The target is the molybdopterin synthase sulfur carrier subunit from Anopheles gambiae.

Target sequence: MSNTDSVRVKLLFFAKSRELAGVSGTDDFLVPHAEIKCSELLDLICNRYNLSIIRNNVILAHNEQYCADLSETIRIRNGDELAVIPPISGG

Starting nanobody, numbered sequentially: QLQLVESGGGLVQAGGSMRLSCAASGFFSILEWGWHRQAPGKQRELVAKILYDYIKYDDSVKGRFTISRDNTKNTVYLQMNSLKVEDTAVYYCAAYALIGGTVPEYWGQGTQVTVSS

Predicted structure:
């Protein structure tokens, strides 16, 4: 699918999401639409980085702002930063 | 009801050191801690924050201040070294707690830090 609206972003992973992803992050992750639902974005990331087992437990953050509602649509720009944050377990 | 309790503020000579602490009451998962400060007549500004091993400092305090956390005590610390008069402010701790799939933000009441020349 050709997408003239795509953007490239940084990803950060922490704790369990870093362990499962096998990397601490990437500086170049393709998001197919600059306007995208948080749920769709999280699905893309989890499918790409083997995070499906924790998909329903992670929190998505965009430019250090937590997505409060996964049904929200957000606007992403090239060079933005996304983070996939598991809850702190054991504590 | 989550409450944040700061301690450790007071009066210190320039060049001195001070350690602030902030403990969360109750049994909550704190995702991210932050320290902010508000000097007289100014807006509250970020000093430092910590999320897992991700730590960010305001440029004015890098190399002088250190944030750390102890998850077993639900406590965040701010070690302030080489204090300057411009560090004088009310310091507030903030916590982003994980509650029912949301991440609400909580604030302490603040502690005064006064650096005398």
């Amino acid at each position: 699918m050709s997408n003239t609206d795509s953007v490239r972003v940084k990803l950060l992973f922490f704790a369990k999401s870093r362990e499962l992803a096998g990397v601490s992050g990437t500086d170049d992750f393709l998001v197919p639409h600059a306007e995208i639902k948080c749920s769709e974005l999280l699905d893309l990331i989890c499918n790409r980085y083997n995070l499906s087992i924790i998909r329903n437990n992670v929190i998505l953050a965009h430019n250090e702002q937590y997505c409060a509602d996964l049904s929200e649509t957000i606007r992403i720009r090239n060079g933005d930063e996304l983070a996939v944050i598991p809850p702190i377990s054991g504590g | 009801q989550l409450q944040l309790v700061e301690s450790g503020g007071g009066l210190v000579q320039a060049g001195g050191s001070m350690r602030l602490s902030c403990a969360a009451s109750g049994f909550f998962s704190i995702l991210e801690w932050g320290w902010h400060r508000q000097a007289p007549g100014k807006q509250r500004e970020l000093v430092a924050k910590i999320l897992y091993d991700y730590i960010k400092y305001d440029d004015s305090v890098k190399g002088r201040f250190t944030i750390s956390r102890d998850n077993t005590k639900n406590t965040v610390y701010l070690q302030m070294n080489s204090l300057k008069v411009e560090d004088t402010a009310v310091y507030y701790c903030a916590a982003y707690a994980l509650i029912g799939g949301t991440v609400p933000e909580y604030w302490g009441q603040g502690t005064q830090v006064t650096v005398s020349s």

All structures and binding outcomes here are computational predictions, and none was measured.

The first round made the edits L51S and L98V. The binder's Leu51, in CDR2, lay against target Phe14 and Ile85, and its Leu98, in CDR3, against target Ile59 and Pro87. The variant was predicted to perform worse than the starting design, which remained the reference, meaning the best design so far. No reliable pose emerged, but shrinking both leucines may have uncovered hydrophobic surface.

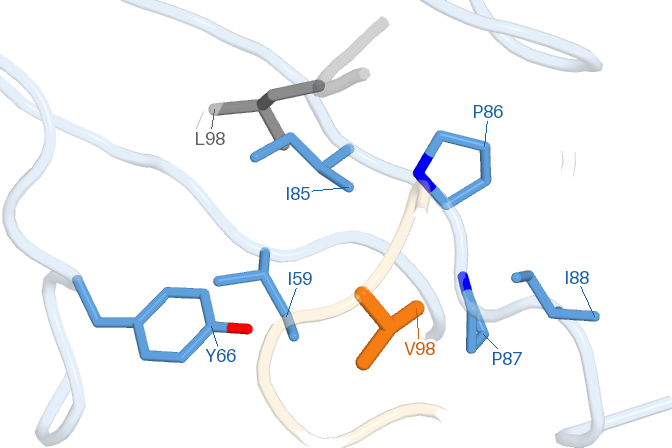
L98V near target Ile59 and Pro87, with the old binder overlaid on the new pose, the old side chain gray, the new one orange and target residues blue. Here and below, any dashes link polar atoms that lie close in one sampled model; some don't hold up in repeat predictions, and the text doesn't count them.

Round two combined S29Y and E32L in CDR1 with K56N in CDR2. Binder Ser29 grazed target Ile88, while binder Glu32 and Lys56 made a hydrogen bond to target Tyr66 and a salt bridge to target Glu64, respectively. The combination impaired predicted binding and was dropped. Its placement was uncertain, possibly because two polar pairings were disrupted.

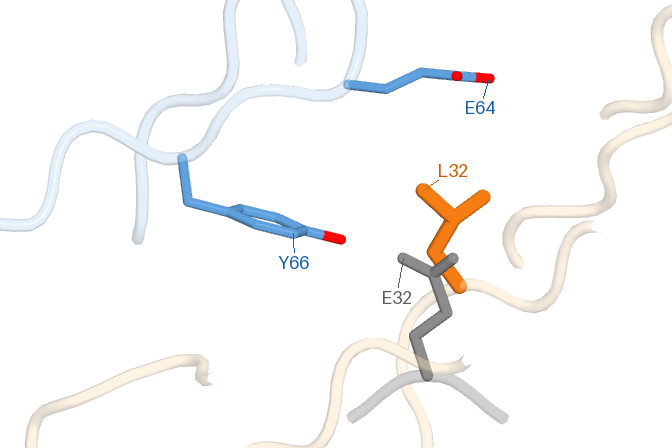
E32L beside target Glu64 and Tyr66.

Round three tried F28S in CDR1, where Phe28 had no lasting target contact. In terms of predicted binding, this was a step backward. The variant found no convincing pose, and the contacts did not explain why.

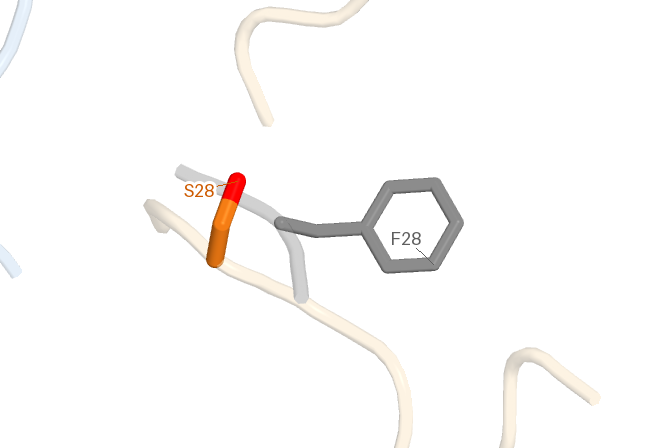
F28S, with no target residue near enough to draw.

Round four made K56H, replacing the lysine paired with target Glu64. The variant was predicted to bind worse than the reference. It could not be placed reliably; histidine, shorter and mostly uncharged, was probably a poorer partner for the carboxylate.

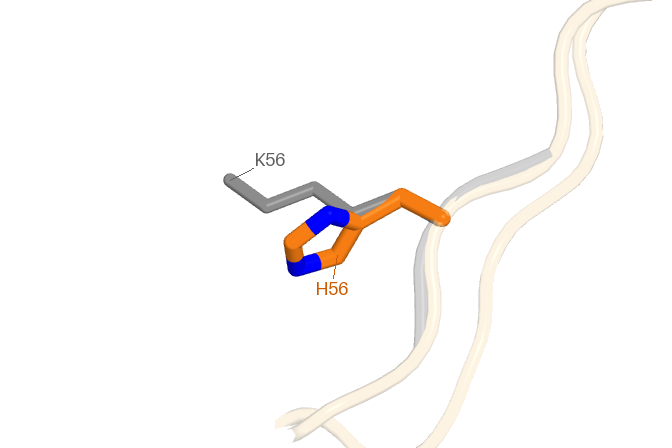
K56H, with the old binder overlaid on the new pose and no target residue in range.

Round five paired Y96H and P104E in CDR3. Binder Tyr96 rested on target Tyr66, while binder Pro104 had no regular partner. The pair improved predicted binding and became the reference. The new histidine still met target Tyr66 and the glutamate gained no steady contact, leaving the benefit unexplained.

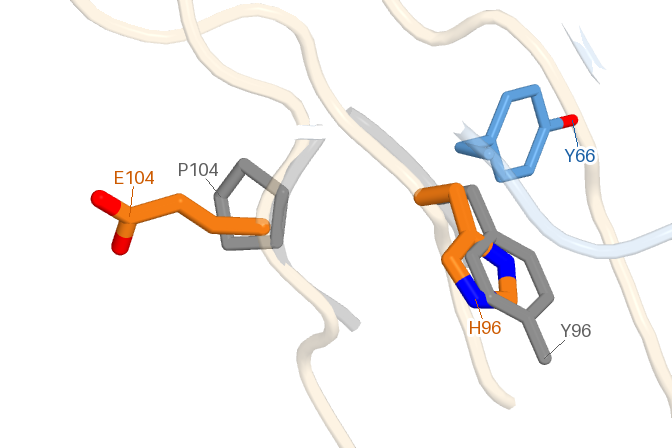
Y96H and P104E with target Tyr66.

Round six made S29M and Y54N. Binder Ser29 now hydrogen-bonded to the backbone of target Ile88, and binder Tyr54, in CDR2, touched target Phe14 and hydrogen-bonded to target Glu64. For modelled binding, this was a setback. No dependable pose resulted; asparagine perhaps lacked the ring and reach to serve both of tyrosine's partners.

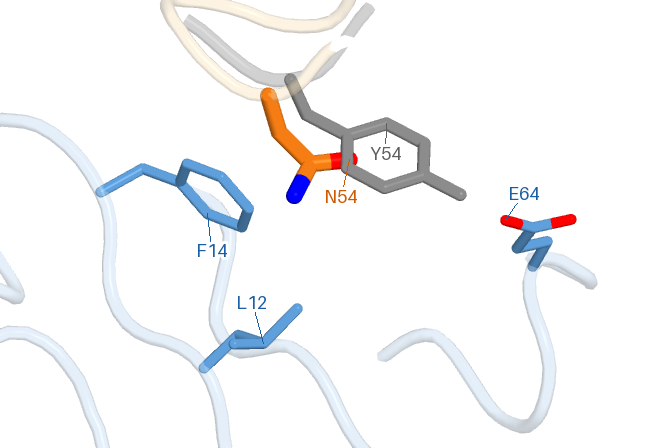
Y54N near target Leu12, Phe14 and Glu64.

Round seven tried W33M at a CDR1 position without sustained target contact. The variant was predicted to outperform the reference and replaced it. Met33 made no steady contact either, but binder Ile30 gained a backbone hydrogen bond with target Ile88, and binder Leu31 gained packing against target Tyr66 and Ile85. Although some packing elsewhere was lost, the smaller, flexible methionine may have let CDR1 settle more favorably.

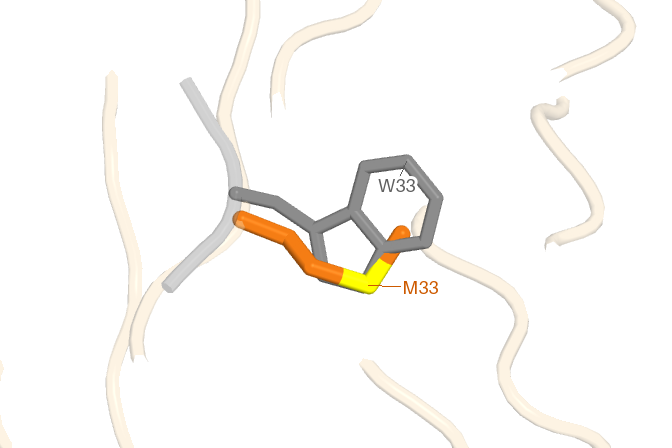
W33M, with no target residue near enough to draw.

Round eight combined F28T, H96P and I99R. Binder Phe28 now lay against target Gly90 and shared a backbone hydrogen bond with it, binder His96 met target Tyr66, and Ile99 in CDR3 had no stable partner. The set weakened predicted binding and was discarded. The backbone bond and Tyr66 contact survived, but position 28 lost its packing. Proline might have strained CDR3, though no edit was isolated.

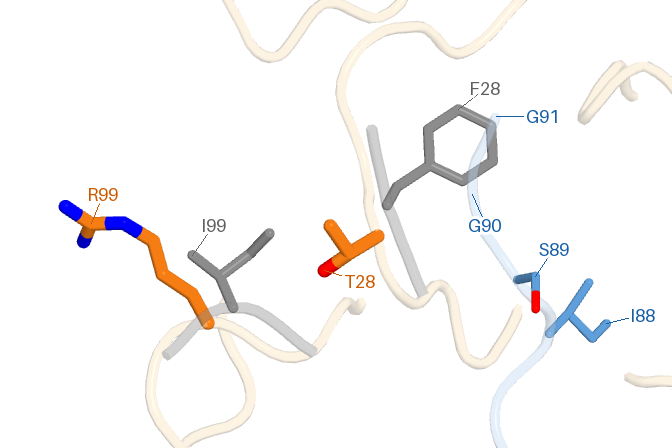
F28T and I99R with target Ile88 through Gly91.

Round nine changed the same three residues through F28S, H96Y and I99V. In predicted binding, this was neither a gain nor a loss, so the reference stood. Binder Ser28 kept the backbone bond, and binder Tyr96 met target Tyr66. New hydrogen bonds from framework Asn74 to target Ser89 and Gly90 possibly balanced packing lost elsewhere.

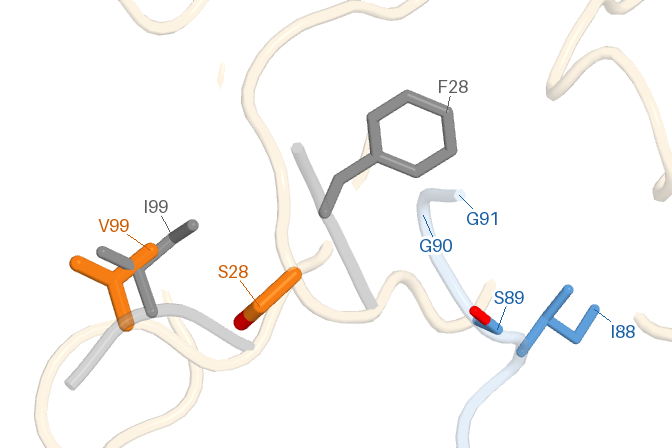
F28S and I99V with target Ile88 through Gly91.

Round ten made Y52M, Y54H and K56T in CDR2. Binder Tyr52 touched target Phe14, Ala15 and Ile88 and hydrogen-bonded to the backbone of target Pro86, while binder Tyr54 and Lys56 both engaged target Glu64. The variant was predicted to perform far worse than the reference. It had no credible pose, plausibly because aromatic packing and polar anchors were disturbed together.

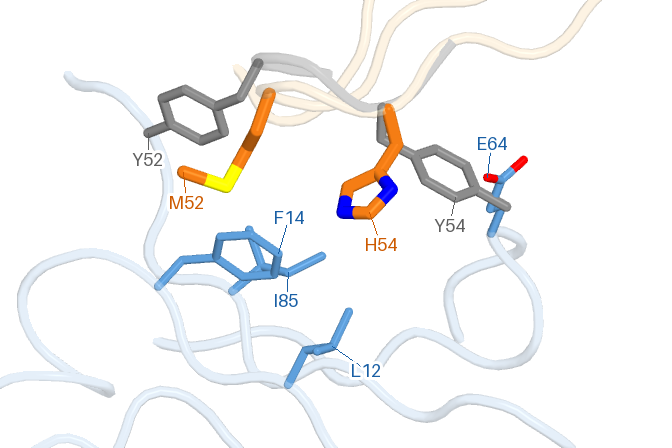
Y52M and Y54H near target Phe14, Glu64 and Ile85, with the old binder overlaid on the new pose.

Round eleven paired S29H and L98I, where the old residues contacted target Pro87 and Ile59, respectively. The pair left predicted binding about level and was not kept. Binder His29 only skimmed target Pro87 through Gly90, while binder Ile98 met target Ile59 and Pro87, suggesting that a similarly sized hydrophobic residue could serve there.

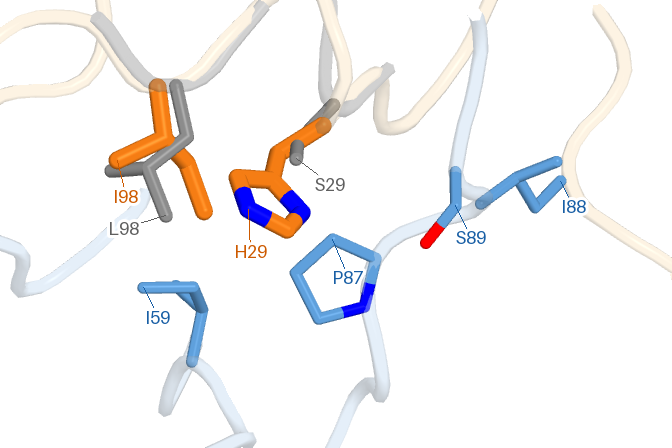
S29H and L98I near target Ile59, Pro87, Ile88 and Ser89.

Round twelve tried F28S alone again, with binder Phe28 now lying against target Gly90. In terms of predicted binding, it was an improvement, and it was carried forward. Serine kept the backbone bond, and framework Asn74 reached target Ser89 and Gly90, perhaps given room by the ring's removal. The same edit had hurt in round three, so its value apparently depended on the surrounding sequence.

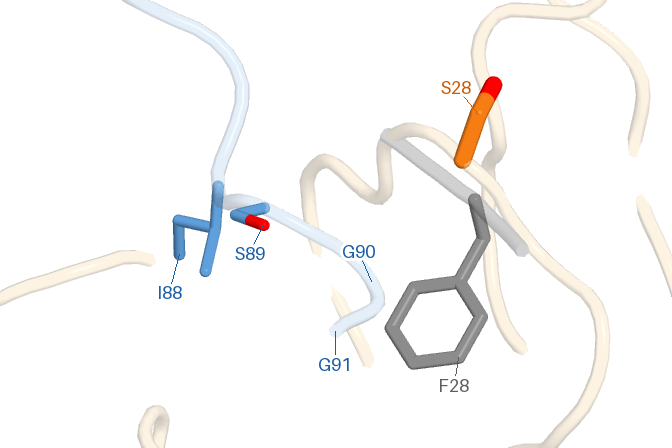
F28S with target Ile88 through Gly91.

Round thirteen made S29G and L31I. Binder Ser29 touched the target only lightly, whereas binder Leu31 nestled among target Ile59, Tyr66 and Pro87. The variant was predicted to bind worse than the reference. Isoleucine traded target Pro87 for Ile85, and binder Ser28 lost its backbone bond. Branching closer to the backbone may have shifted the loop, although glycine could have contributed.

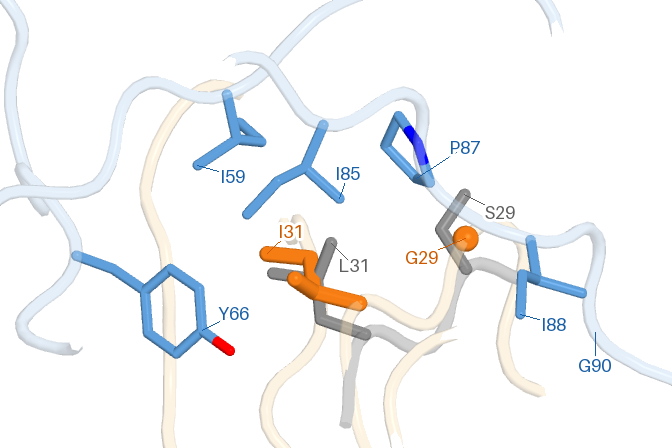
L31I and S29G near target Ile59, Tyr66, Ile85 and Pro87.

Round fourteen tried K49N, replacing a CDR2 lysine salt-bridged to target Glu64. The edit severely impaired predicted binding. Binder Asn49 held no lasting contact, and binder Tyr54 stopped packing against that glutamate. A short, neutral amide probably lacked both the reach and the charge needed.

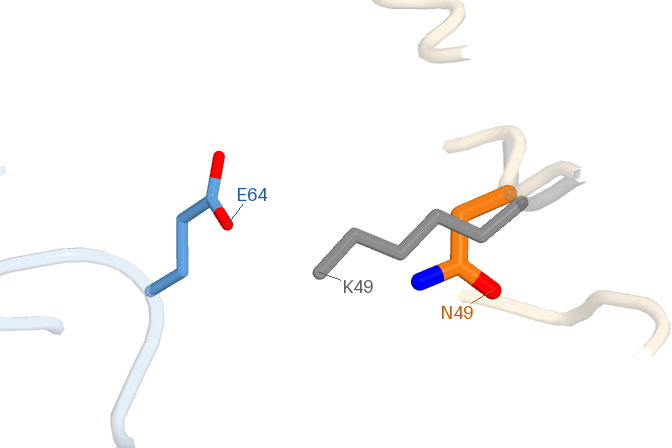
K49N with target Glu64.

Round fifteen paired L51F and Y52F. Binder Leu51 sat against target Ile85, and binder Tyr52 retained its packing and its bond to target Pro86. For predicted binding, this was a large step backward. No trustworthy pose emerged; crowding at position 51, the missing hydroxyl at 52, or both could have been responsible.

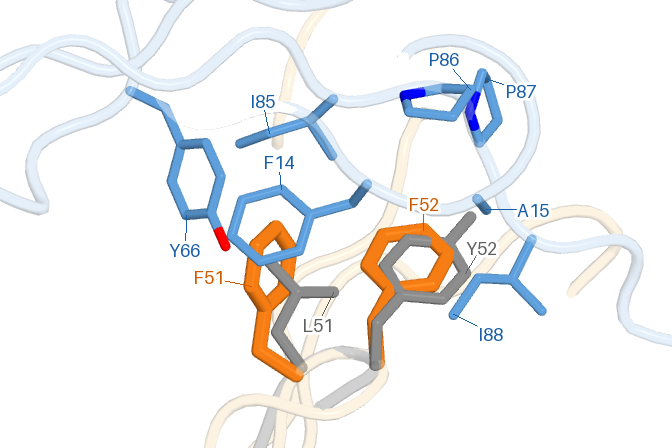
Y52F and L51F near target Phe14, Ala15, Ile85 and Pro86.

Round sixteen combined S28T, S29G and H96V. The old residues, respectively, bonded to the backbone of target Gly90, brushed target Pro87, Ile88 and Gly90, and rested on target Tyr66. The variant was predicted to perform on par with the reference, which stayed. Threonine lost the backbone bond, while valine kept the Tyr66 contact. Extra packing by binder Leu51 and Tyr52 may have compensated.

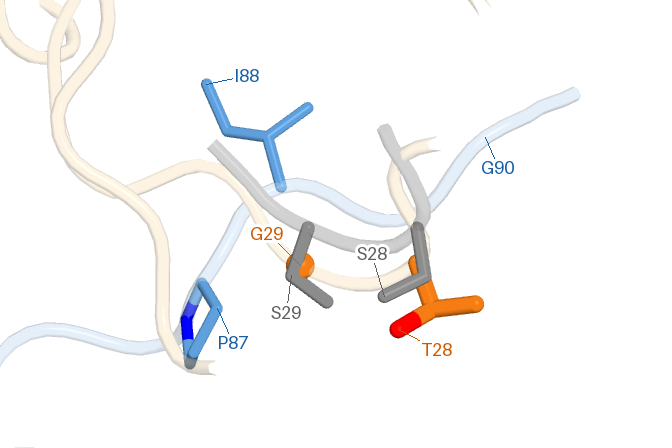
S28T and S29G near target Pro87, Ile88 and Gly90.

Round seventeen made S29N alone, at the serine that brushed target Pro87, Ile88 and Gly90. The edit reduced predicted binding and was dropped. Asparagine settled against target Pro87, so the contacts offered no clear reason.

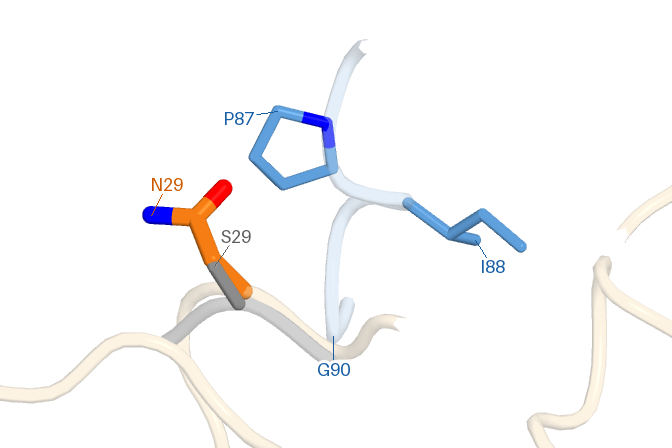
S29N near target Pro87, Ile88 and Gly90.

Round eighteen combined S28D, S29G and H96Y, replacing the serine bonded to target Gly90, its lightly touching neighbor and the histidine on target Tyr66. In predicted binding, this was a slight improvement, and it became the reference. Aspartate and glycine made only glancing contacts, and tyrosine kept the Tyr66 packing. Binder Leu31 regained target Ile85, which may have helped, but no single edit could be credited.

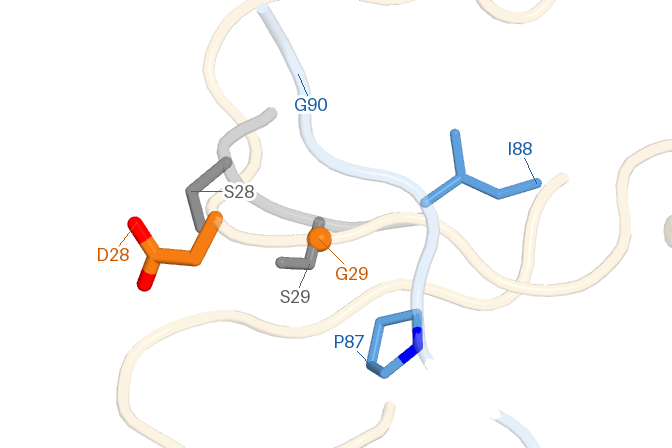
S28D and S29G near target Pro87, Ile88 and Gly90.

That design was the best overall, differing from the start by F28D, S29G, W33M and P104E. Its predicted binding was far better than the starting design's, and its interface was modelled with moderate confidence.

Final sequence: QLQLVESGGGLVQAGGSMRLSCAASGFDGILEMGWHRQAPGKQRELVAKILYDYIKYDDSVKGRFTISRDNTKNTVYLQMNSLKVEDTAVYYCAAYALIGGTVEEYWGQGTQVTVSS

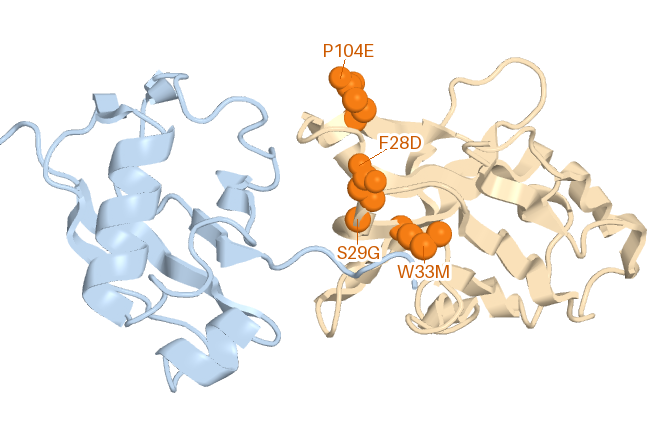
The final complex, with the target pale blue, the binder pale orange and side chains that differ from the start as orange spheres.

For this target, the predictions favor a CDR2 with long, positive Lys49 facing target Glu64, acidic Asp53 facing target Arg18, and tyrosines at 52 and 54 that cover target Phe14 while hydrogen-bonding to target Pro86 and Glu64. They favor aliphatic side chains at binder positions 31, 51, 98 and 103 over target Ile59, Tyr66, Ile85 and Pro87. Binder Glu32 and the more tolerant position 96 also engage target Tyr66, while the binder's Ile30 backbone and framework Asn71 and Asn74 hold the target's tail from Ile88 to Gly90.

The predictions disfavor replacing binder Lys49, and every variant altering binder Leu51, Tyr52, Tyr54 or Lys56 fared worse, though mostly with several edits at once. Predicted gains came instead from edits around that core, including methionine at 33 and, later, a small polar residue at 28, a position worth retesting whenever the rest of the binder changes.